Reshaping a nanobody for a Bacillus YokE-like PH domain

The starting design is a 122-residue nanobody modelled against a YokE-like PH domain-containing protein from Bacillus.

Starting binder: QVQLQESGGGLVQAGGSLRLSCAASGNIFSIYKMGWYRQAPGKEREFVAGIDSDGSTKYADSVKGRFTISRDNAKNTVYLQMNSLKPEDTAVYYCAVALVELTRRRRGYVYWGQGTQVTVSS

Target: MNTLLTEAKHMLHYDEIIISSIKCSLETFQYRGAARPGVLILTNQKLFFYGPNMLGKAMFEEYSYHEISTIKEQKNLFGTKISILYGTEWVKFKYIQSSNPEAFVEKVREKILLSK

Co-folded model of the target and the binder:
């Protein structure tokens, strides 16, 4: 059982169901390449990132499907990166730990389409 | 920094009542959600009740009709009124408060209390 996913369940609404999740790192500072490890979770209500307790607090980011313009998957020498355009900002996830990140991305695209 | 202080736990007989309180203090800027979670020995921590900033409430099926969550925004305090207690309600109860950043509101932080023991005897 992924302990981080178990902790992330506390951020779910009662009627919210996890559809899929991937372990990854959220890029927190572009110019220095800083990233925070956690899980990116797809639910019937939202996409969200949950990072474990560091420096006395857990961190999360929530992304409403309505506000996501696009999601893309990019591969390079260092692995796969997933990016979403949220409002006017690119949000980037790297160090993806999944054998099939394409399936996750397609499920997110489906939710984005249904929210429009 | 944000600190959470739970109180109100203890030993009670089945059918009895307890009221838990959790006061948030420190750098409290934008409370998004407040809630109660519990963990019995050998089990995963589970959601009990939550209350959003607009006062909307949610309950786990196992506690609906018996537990009531409320909040006092002026005191940054959340309460859990627990009635008709059963031995199965025995657990450590944790307060959780989610705050969002003022400028980048998609981002936030979750703070957890230290927990308060509730023991319901048969």
């Amino acid at each position: 059982m992924n302990t981080l996913l178990t902790e992330a369940k506390h951020m779910l609404h009662y009627d919210e169901i996890i559809i899929s999740s991937i372990k990854c790192s959220l890029e927190t500072f572009q110019y220095r390449g800083a990233a925070r490890p956690g899980v990116l979770i797809l639910t019937n209500q939202k996409l969200f990132f949950y990072g474990p307790n560091m420096l006395g607090k857990a961190m999360f980011e929530e992304y409403s499907y309505h506000e996501i313009s696009t999601i893309k998957e990019q591969k390079n020498l260092f692995g796969t990166k997933i990016s979403i355009l949220y409002g006017t900002e690119w949000v980037k996830f790297k160090y993806i730990q999944s054998s099939n990140p394409e399936a996750f991305v397609e499920k997110v695209r489906e939710k984005i389409l249904l929210s429009k | 920094q944000v600190q959470l202080q739970e109180s109100g736990g203890g030993l009670v007989q089945a059918g009895g009542s307890l009221r838990l309180s959790c006061a948030a203090s420190g750098n409290i800027f934008s409370i998004y959600k407040m809630g109660w979670y519990r963990q019995a020995p050998g089990k995963e921590r589970e959601f009990v009740a939550g209350i959003d900033s607009d006062g909307s409430t949610k309950y786990a099926d196992s506690v609906k009709g018996r537990f009531t969550i409320s909040r006092d925004n002026a005191k940054n305090t959340v309460y859990l009124q627990m009635n008709s207690l059963k031995p199965e309600d025995t657990a450590v109860y944790y307060c959780a408060v989610a705050l969002v950043e003022l400028t980048r509101r998609r981002r936030g932080y979750v703070y957890w209390g230290q927990g308060t023991q509730v023991t319901v005897s048969s």

Numbering runs sequentially along each chain, not by an antibody scheme, and residues are the binder's unless assigned to the target. CDR3 lies along a target strand, with Gly108 and Val110 making backbone hydrogen bonds to target Phe60 and Ala58. Arg106 forms salt bridges with target Glu61 and Glu89, and Arg107 shares the first of these glutamates. In CDR1, Tyr32 rests against target Phe60 and Glu62, while Lys33 reaches target His13.

Every structure and outcome here comes from computer prediction, not from an assay.

Problem 1. Does T57Y/L99A leave the starting design's affinity intact?

Solution. No, predicted affinity actually increases, and this becomes the best design so far. Tyr57 only grazes target Tyr14, and Ala99, like the leucine before it, hardly reaches target Phe60. Elsewhere, Tyr32 gains contacts with target Met11, Lys46 and Phe48, while CDR3 gives up some of its own. The binder may have resettled, but neither substitution can be credited alone.

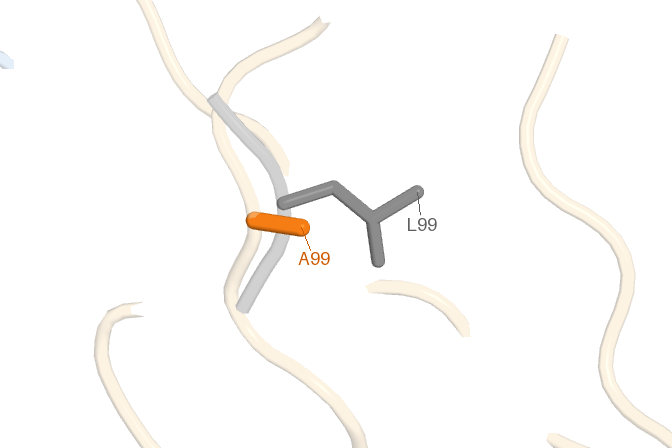
L99A, with the old side chain gray and the new one orange; target residues, blue in close-ups, are too distant to appear here. Throughout, dashed lines are the polar contacts of just the one model drawn; the text goes by what most predictions agree on, which may be fewer bonds.

Problem 2. Does adding Y32L/K33F reduce binding to the target?

Solution. No, it increases predicted binding, and both substitutions are kept. Leu32 gives up tyrosine's hydrogen bonds but stays against target Phe60 and Glu62. Phe33 loses lysine's bond to the target Leu12 backbone while still covering target His10 and Met11, a surface that plausibly suits an uncharged ring. Nearby, Asp54 takes over from Asp52 in hydrogen bonding to target His13.

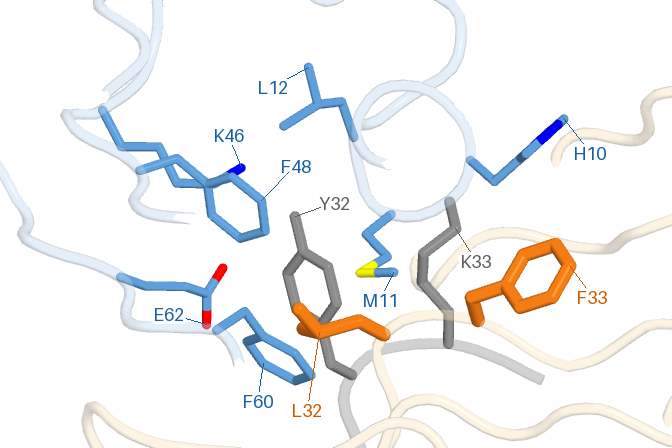
Y32L/K33F beside target His10, Met11, Phe60 and Glu62.

Problem 3. Would R107K/V110L tighten or loosen the grip on the target?

Solution. Loosen it, the model predicts, so the pair is dropped. Lys107 still lies against target Met59 and Glu61 but lacks arginine's salt bridge. Leu110 keeps the backbone bond yet loses valine's packing with target Met11 and Ala58. Even conservative substitutions change shape and reach, and either could matter here.

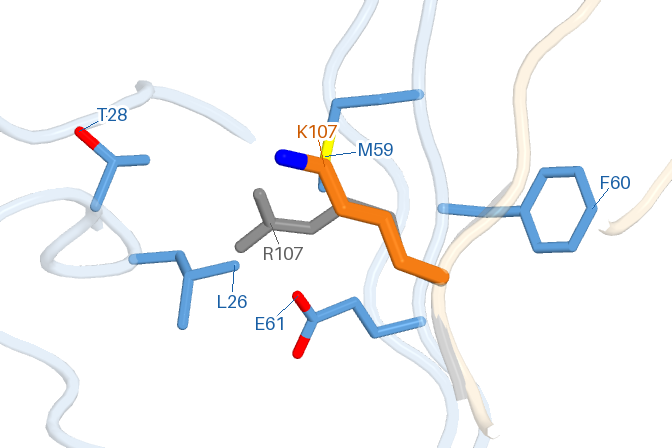
R107K beside target Met59, Phe60 and Glu61.

Problem 4. What verdict would you give R106P/Y109D for binding the target?

Solution. Unfavourable; computed binding falls sharply, and neither is kept. Arg106 had bridged target Glu61 and Glu89 and lain against target Tyr63 and Tyr86. Proline retains only the last contact and, with no amide hydrogen, cannot donate a backbone hydrogen bond. Asp109 stays beside target Lys57 but loses tyrosine's contact with target Met59.

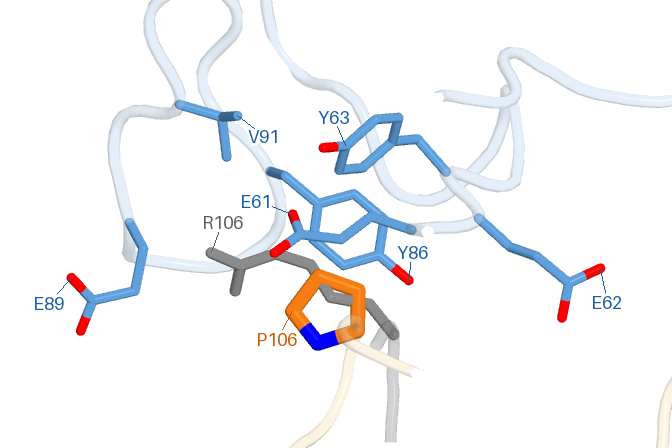
R106P among target Glu61, Tyr63, Tyr86 and Glu89.

Problem 5. If F33W/R107Y went into the binder, would the complex be more or less stable?

Solution. Far less stable, by prediction, and the pair is discarded. The model cannot place this variant reliably, so its contacts are unknown. Tyrosine cannot replace the salt bridge from Arg107 to target Glu61, and tryptophan may be too bulky beside target His10 and Met11.

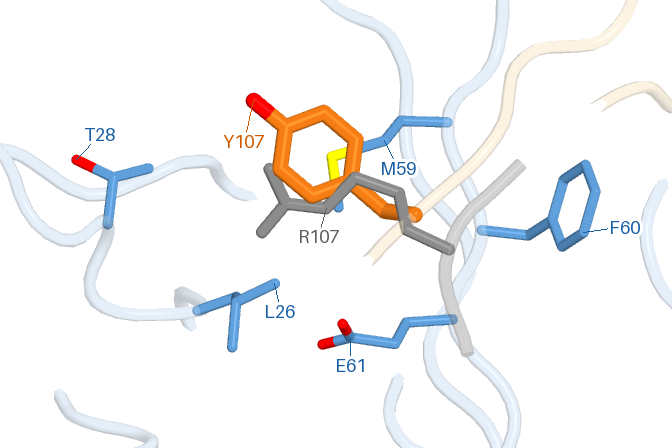
R107Y near target Thr28, Met59 and Glu61.

Problem 6. Does R107G/Y109N leave the binder's affinity intact?

Solution. No, expected affinity drops steeply, leaving the best design so far unchanged. No trustworthy arrangement of the complex emerges. Both original side chains lay against target Met59, and Arg107 also paired with target Glu61, so shortening them probably strips away much of CDR3's hold.

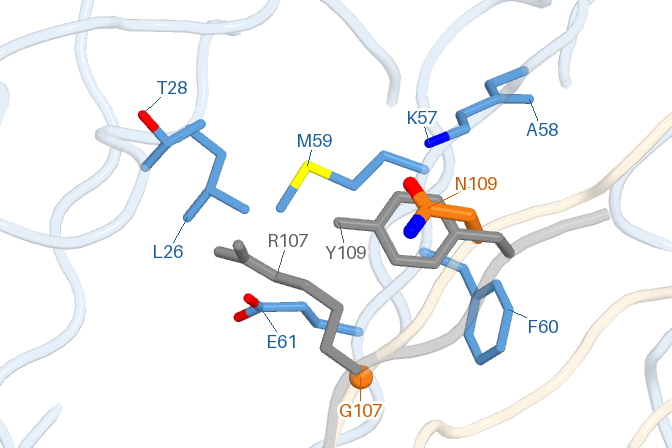
R107G/Y109N beside target Lys57, Met59 and Glu61.

Problem 7. Does G108K reduce binding to the target?

Solution. Yes, it greatly reduces predicted binding, so glycine stays. The binder's placement becomes uncertain, and this round isolates the substitution responsible. Gly108 bonds backbone to backbone with target Phe60, and that close approach may leave no room for a side chain.

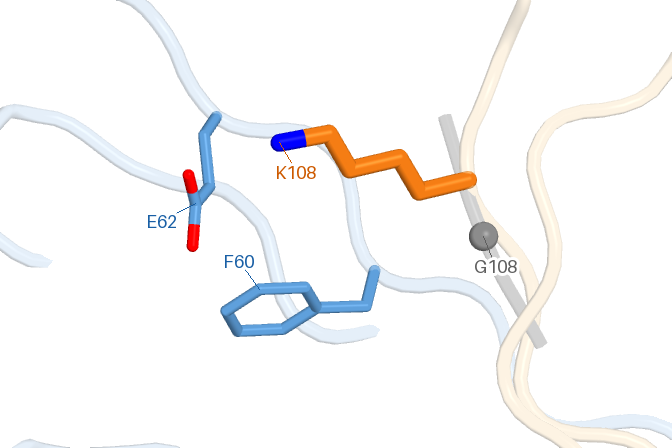
G108K next to target Phe60 and Glu62.

Problem 8. Would D54L/G108I tighten or loosen the grip?

Solution. Loosen it severely in the model, and the pair is set aside. There is no dependable structure to inspect. Leucine cannot make the side-chain hydrogen bonds available to Asp54 beside target His13, but crowding from isoleucine at the backbone pairing with target Phe60 could be enough by itself.

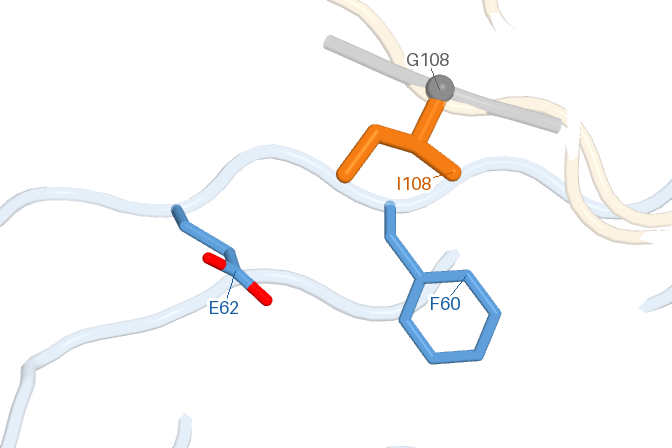
G108I next to target Phe60 and Glu62.

Problem 9. What is your verdict on S53E/G108T?

Solution. Unfavourable; predicted binding goes far down, and neither is retained. Again the binder finds no convincing position. Ser53 had hydrogen bonded to target His13, so its replacement may contribute. Still, charged, hydrophobic and polar residues at 108 have now all accompanied large losses, suggesting a need for glycine's small size or backbone freedom.

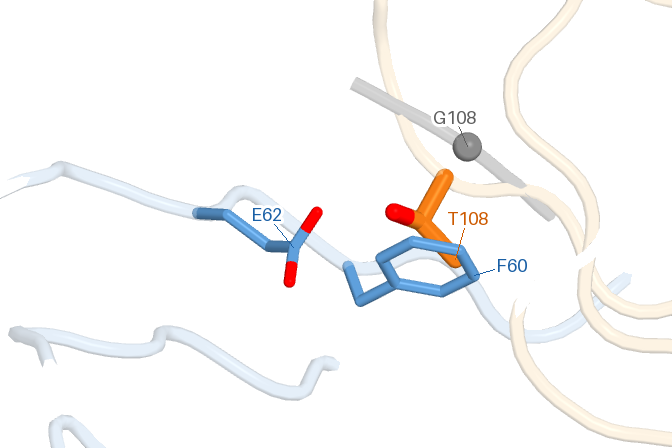
G108T, laid onto the earlier design's pose, with target Phe60 and Glu62.

Problem 10. With D52G/R106S, would the complex be more or less stable?

Solution. Less stable, as computed, so both are dropped. Ser106 preserves the backbone bond to target Glu62 but loses arginine's salt bridges and aromatic neighbours. Gly52 gives up aspartate's contacts with target His13 and Tyr14. Two parts of the interface change together, so the cost cannot be divided between them.

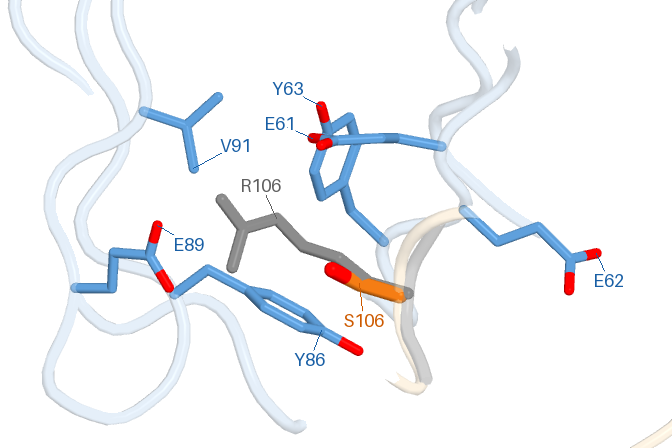
R106S among target Glu61, Glu62, Tyr86 and Glu89.

Problem 11. Does affinity survive L32F/R106K intact?

Solution. No, modelled affinity drops heavily, and the pair is rejected. Phe32 meets target Phe60 and Glu62 as leucine did. Lys106 keeps the packing and the salt bridge to target Glu89, but loses the bridge to target Glu61 and the backbone bond to target Glu62. Arginine's broad charged group may span the glutamates better, though phenylalanine's bulk could also cost something.

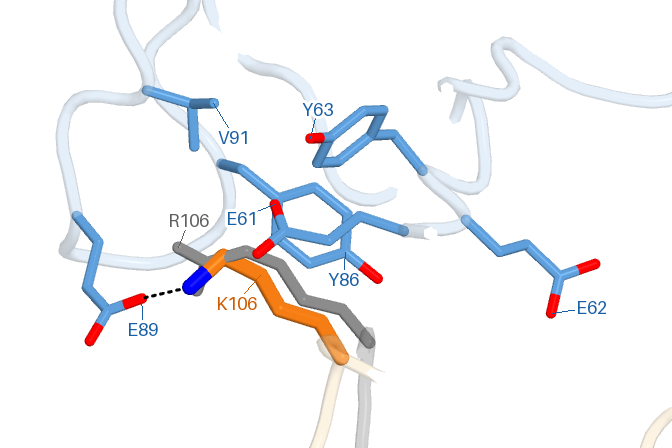
R106K among target Glu61, Tyr63, Tyr86 and Glu89.

Problem 12. Does D54R reduce binding to the target?

Solution. No, predicted binding increases, giving a new best design so far. Asp54, in CDR2, hydrogen bonded to target His13 but sat close to the like charge of target Asp15. Arginine still leans on that histidine, while forming a salt bridge with target Asp15 and a hydrogen bond to target Gln45. Turning repulsion into attraction is the likely explanation.

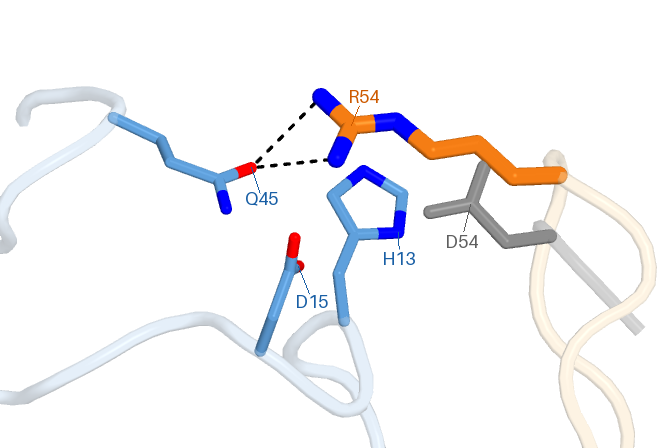
D54R beside target His13, Asp15 and Gln45.

Problem 13. Would R54Y/V110T tighten or loosen the hold on the target?

Solution. Loosen it greatly, by prediction, so Arg54 and Val110 remain. Tyr54 hydrogen bonds to target His13 but loses the links to target Asp15 and Gln45. Thr110 preserves valine's contacts with target Ala58. The visible loss is mainly at 54, although a polar group at 110 may carry its own penalty.

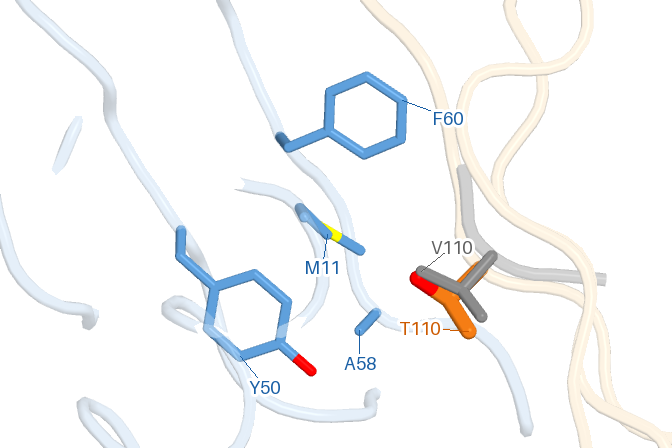
V110T near target Met11, Tyr50, Ala58 and Phe60.

Problem 14. How would you judge A98I/R105Y for binding?

Solution. Unfavourable; expected binding plunges, and neither goes forward. The model cannot settle on a complex. Ala98 fitted against target Met11 and Phe60, whereas Arg105 only brushed target Glu89. Crowding by isoleucine is therefore a reasonable guess, though this round does not isolate it.

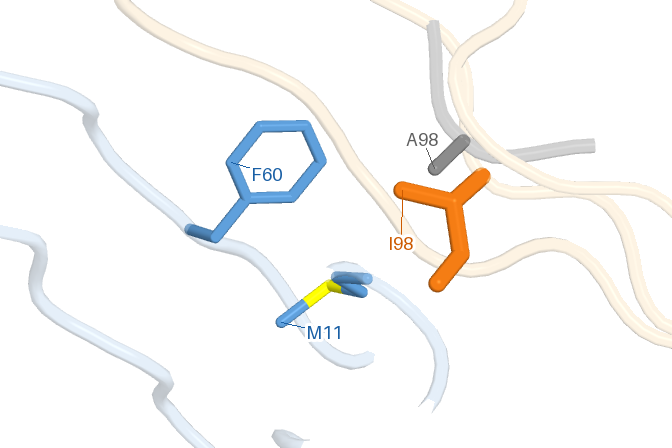
A98I beside target Met11 and Phe60.

Problem 15. If F33R/S53T went in, would the complex be more or less stable?

Solution. Less stable in the prediction, and the pair is left out. Arg33 adds hydrogen bonds to target His10, Leu12 and Tyr14 but loses phenylalanine's contact with target Met11. Thr53, like serine, scarcely meets target His13. The new polar bonds may not repay the lost packing and the cost of drawing a charge out of water.

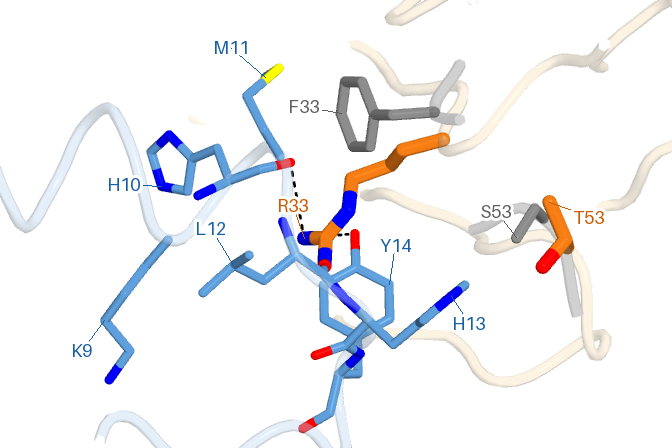
F33R/S53T along the target stretch from Lys9 to Tyr14.

Problem 16. Does A98T/R106Y leave affinity intact?

Solution. No, computed affinity falls a long way, and both are discarded. Tyr106 keeps arginine's packing partners and hydrogen bonds to target Glu89, but cannot form salt bridges. Thr98 still meets target Met11 and Phe60, while Leu32 and Phe33 lose some packing. Missing charge at 106, extra bulk at 98, or both could be responsible.

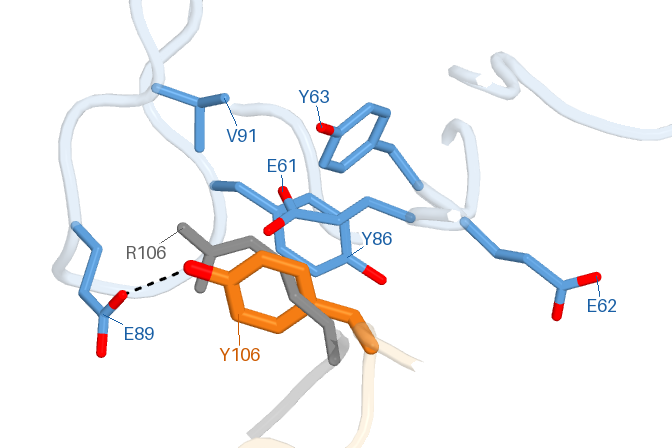
R106Y among target Glu61, Tyr63, Tyr86 and Glu89.

Problem 17. Does Y57T reduce binding to the target?

Solution. No, predicted binding roughly holds, and with no clear gain Tyr57 stays. The tyrosine has no consistent target contact by now, and threonine only skims target Tyr14. This hints that L99A mattered more in the first round, although the surrounding design has since changed.

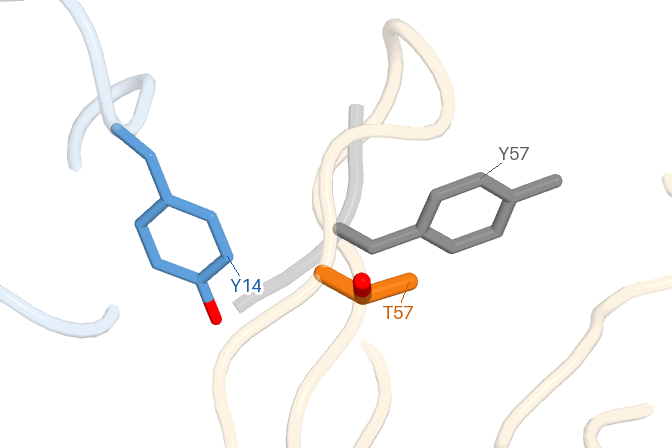
Y57T near target Tyr14.

Problem 18. Would S53R/S56G tighten or loosen the grip?

Solution. Tighten it, the model predicts, and both are kept. Ser53 made only glancing contact with target His13, whereas Arg53 reaches target Glu62 to form a salt bridge. Position 56 remains at the fringe of target Tyr14. The new charge pair is the likelier cause, but glycine's share is untested.

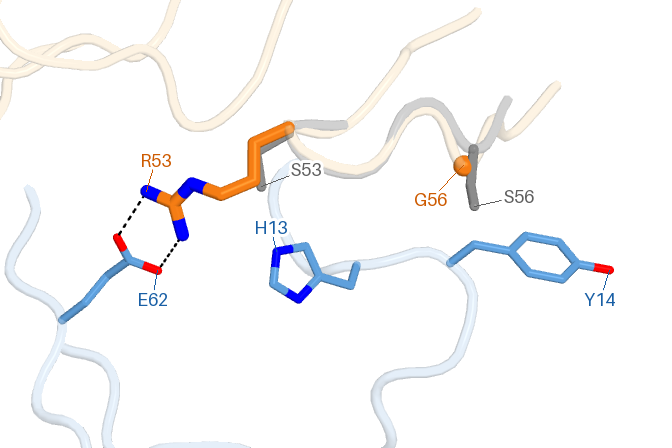
S53R/S56G with target His13, Tyr14 and Glu62.

The best design overall carries Y32L/K33F/S53R/D54R/S56G/T57Y/L99A. It is predicted to bind far better than the start, with a confidently modelled interface.

Final binder: QVQLQESGGGLVQAGGSLRLSCAASGNIFSILFMGWYRQAPGKEREFVAGIDRRGGYKYADSVKGRFTISRDNAKNTVYLQMNSLKPEDTAVYYCAVAAVELTRRRRGYVYWGQGTQVTVSS

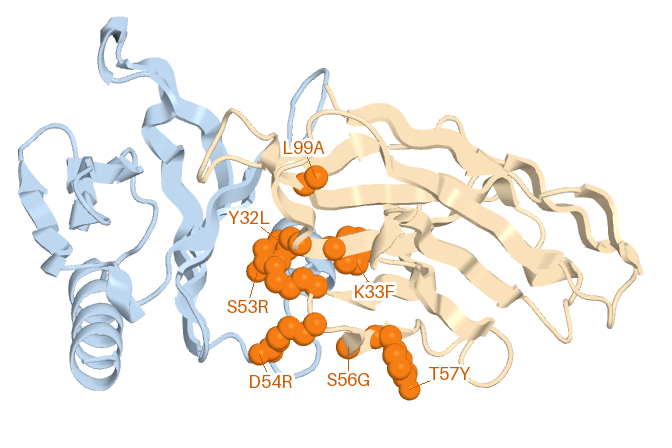
The whole final complex, with the target pale blue, the binder pale orange and side chains that differ from the start as orange spheres.

For this target, the predictions favour a CDR3 that pairs its backbone with target Ala58 and Phe60, with glycine at 108. They favour arginine at 106 and 107 to face target Glu61 and Glu89, and at 53 and 54 to meet target Glu62 and Asp15. Around these charge pairs, Leu32, Phe33, a small Ala98, Tyr109 and Val110 cover the surface formed by target His10, Met11, Met59 and Phe60. Position 57 accepts either tyrosine or threonine.

The predictions argue against a side chain at 108 or an acidic residue beside target Asp15, the two lessons backed by single substitutions. On the less direct evidence of paired substitutions, they also disfavour replacing Arg106 or Arg107, even with lysine, enlarging Ala98, putting a positive charge at 33, and exchanging Tyr109 or Val110.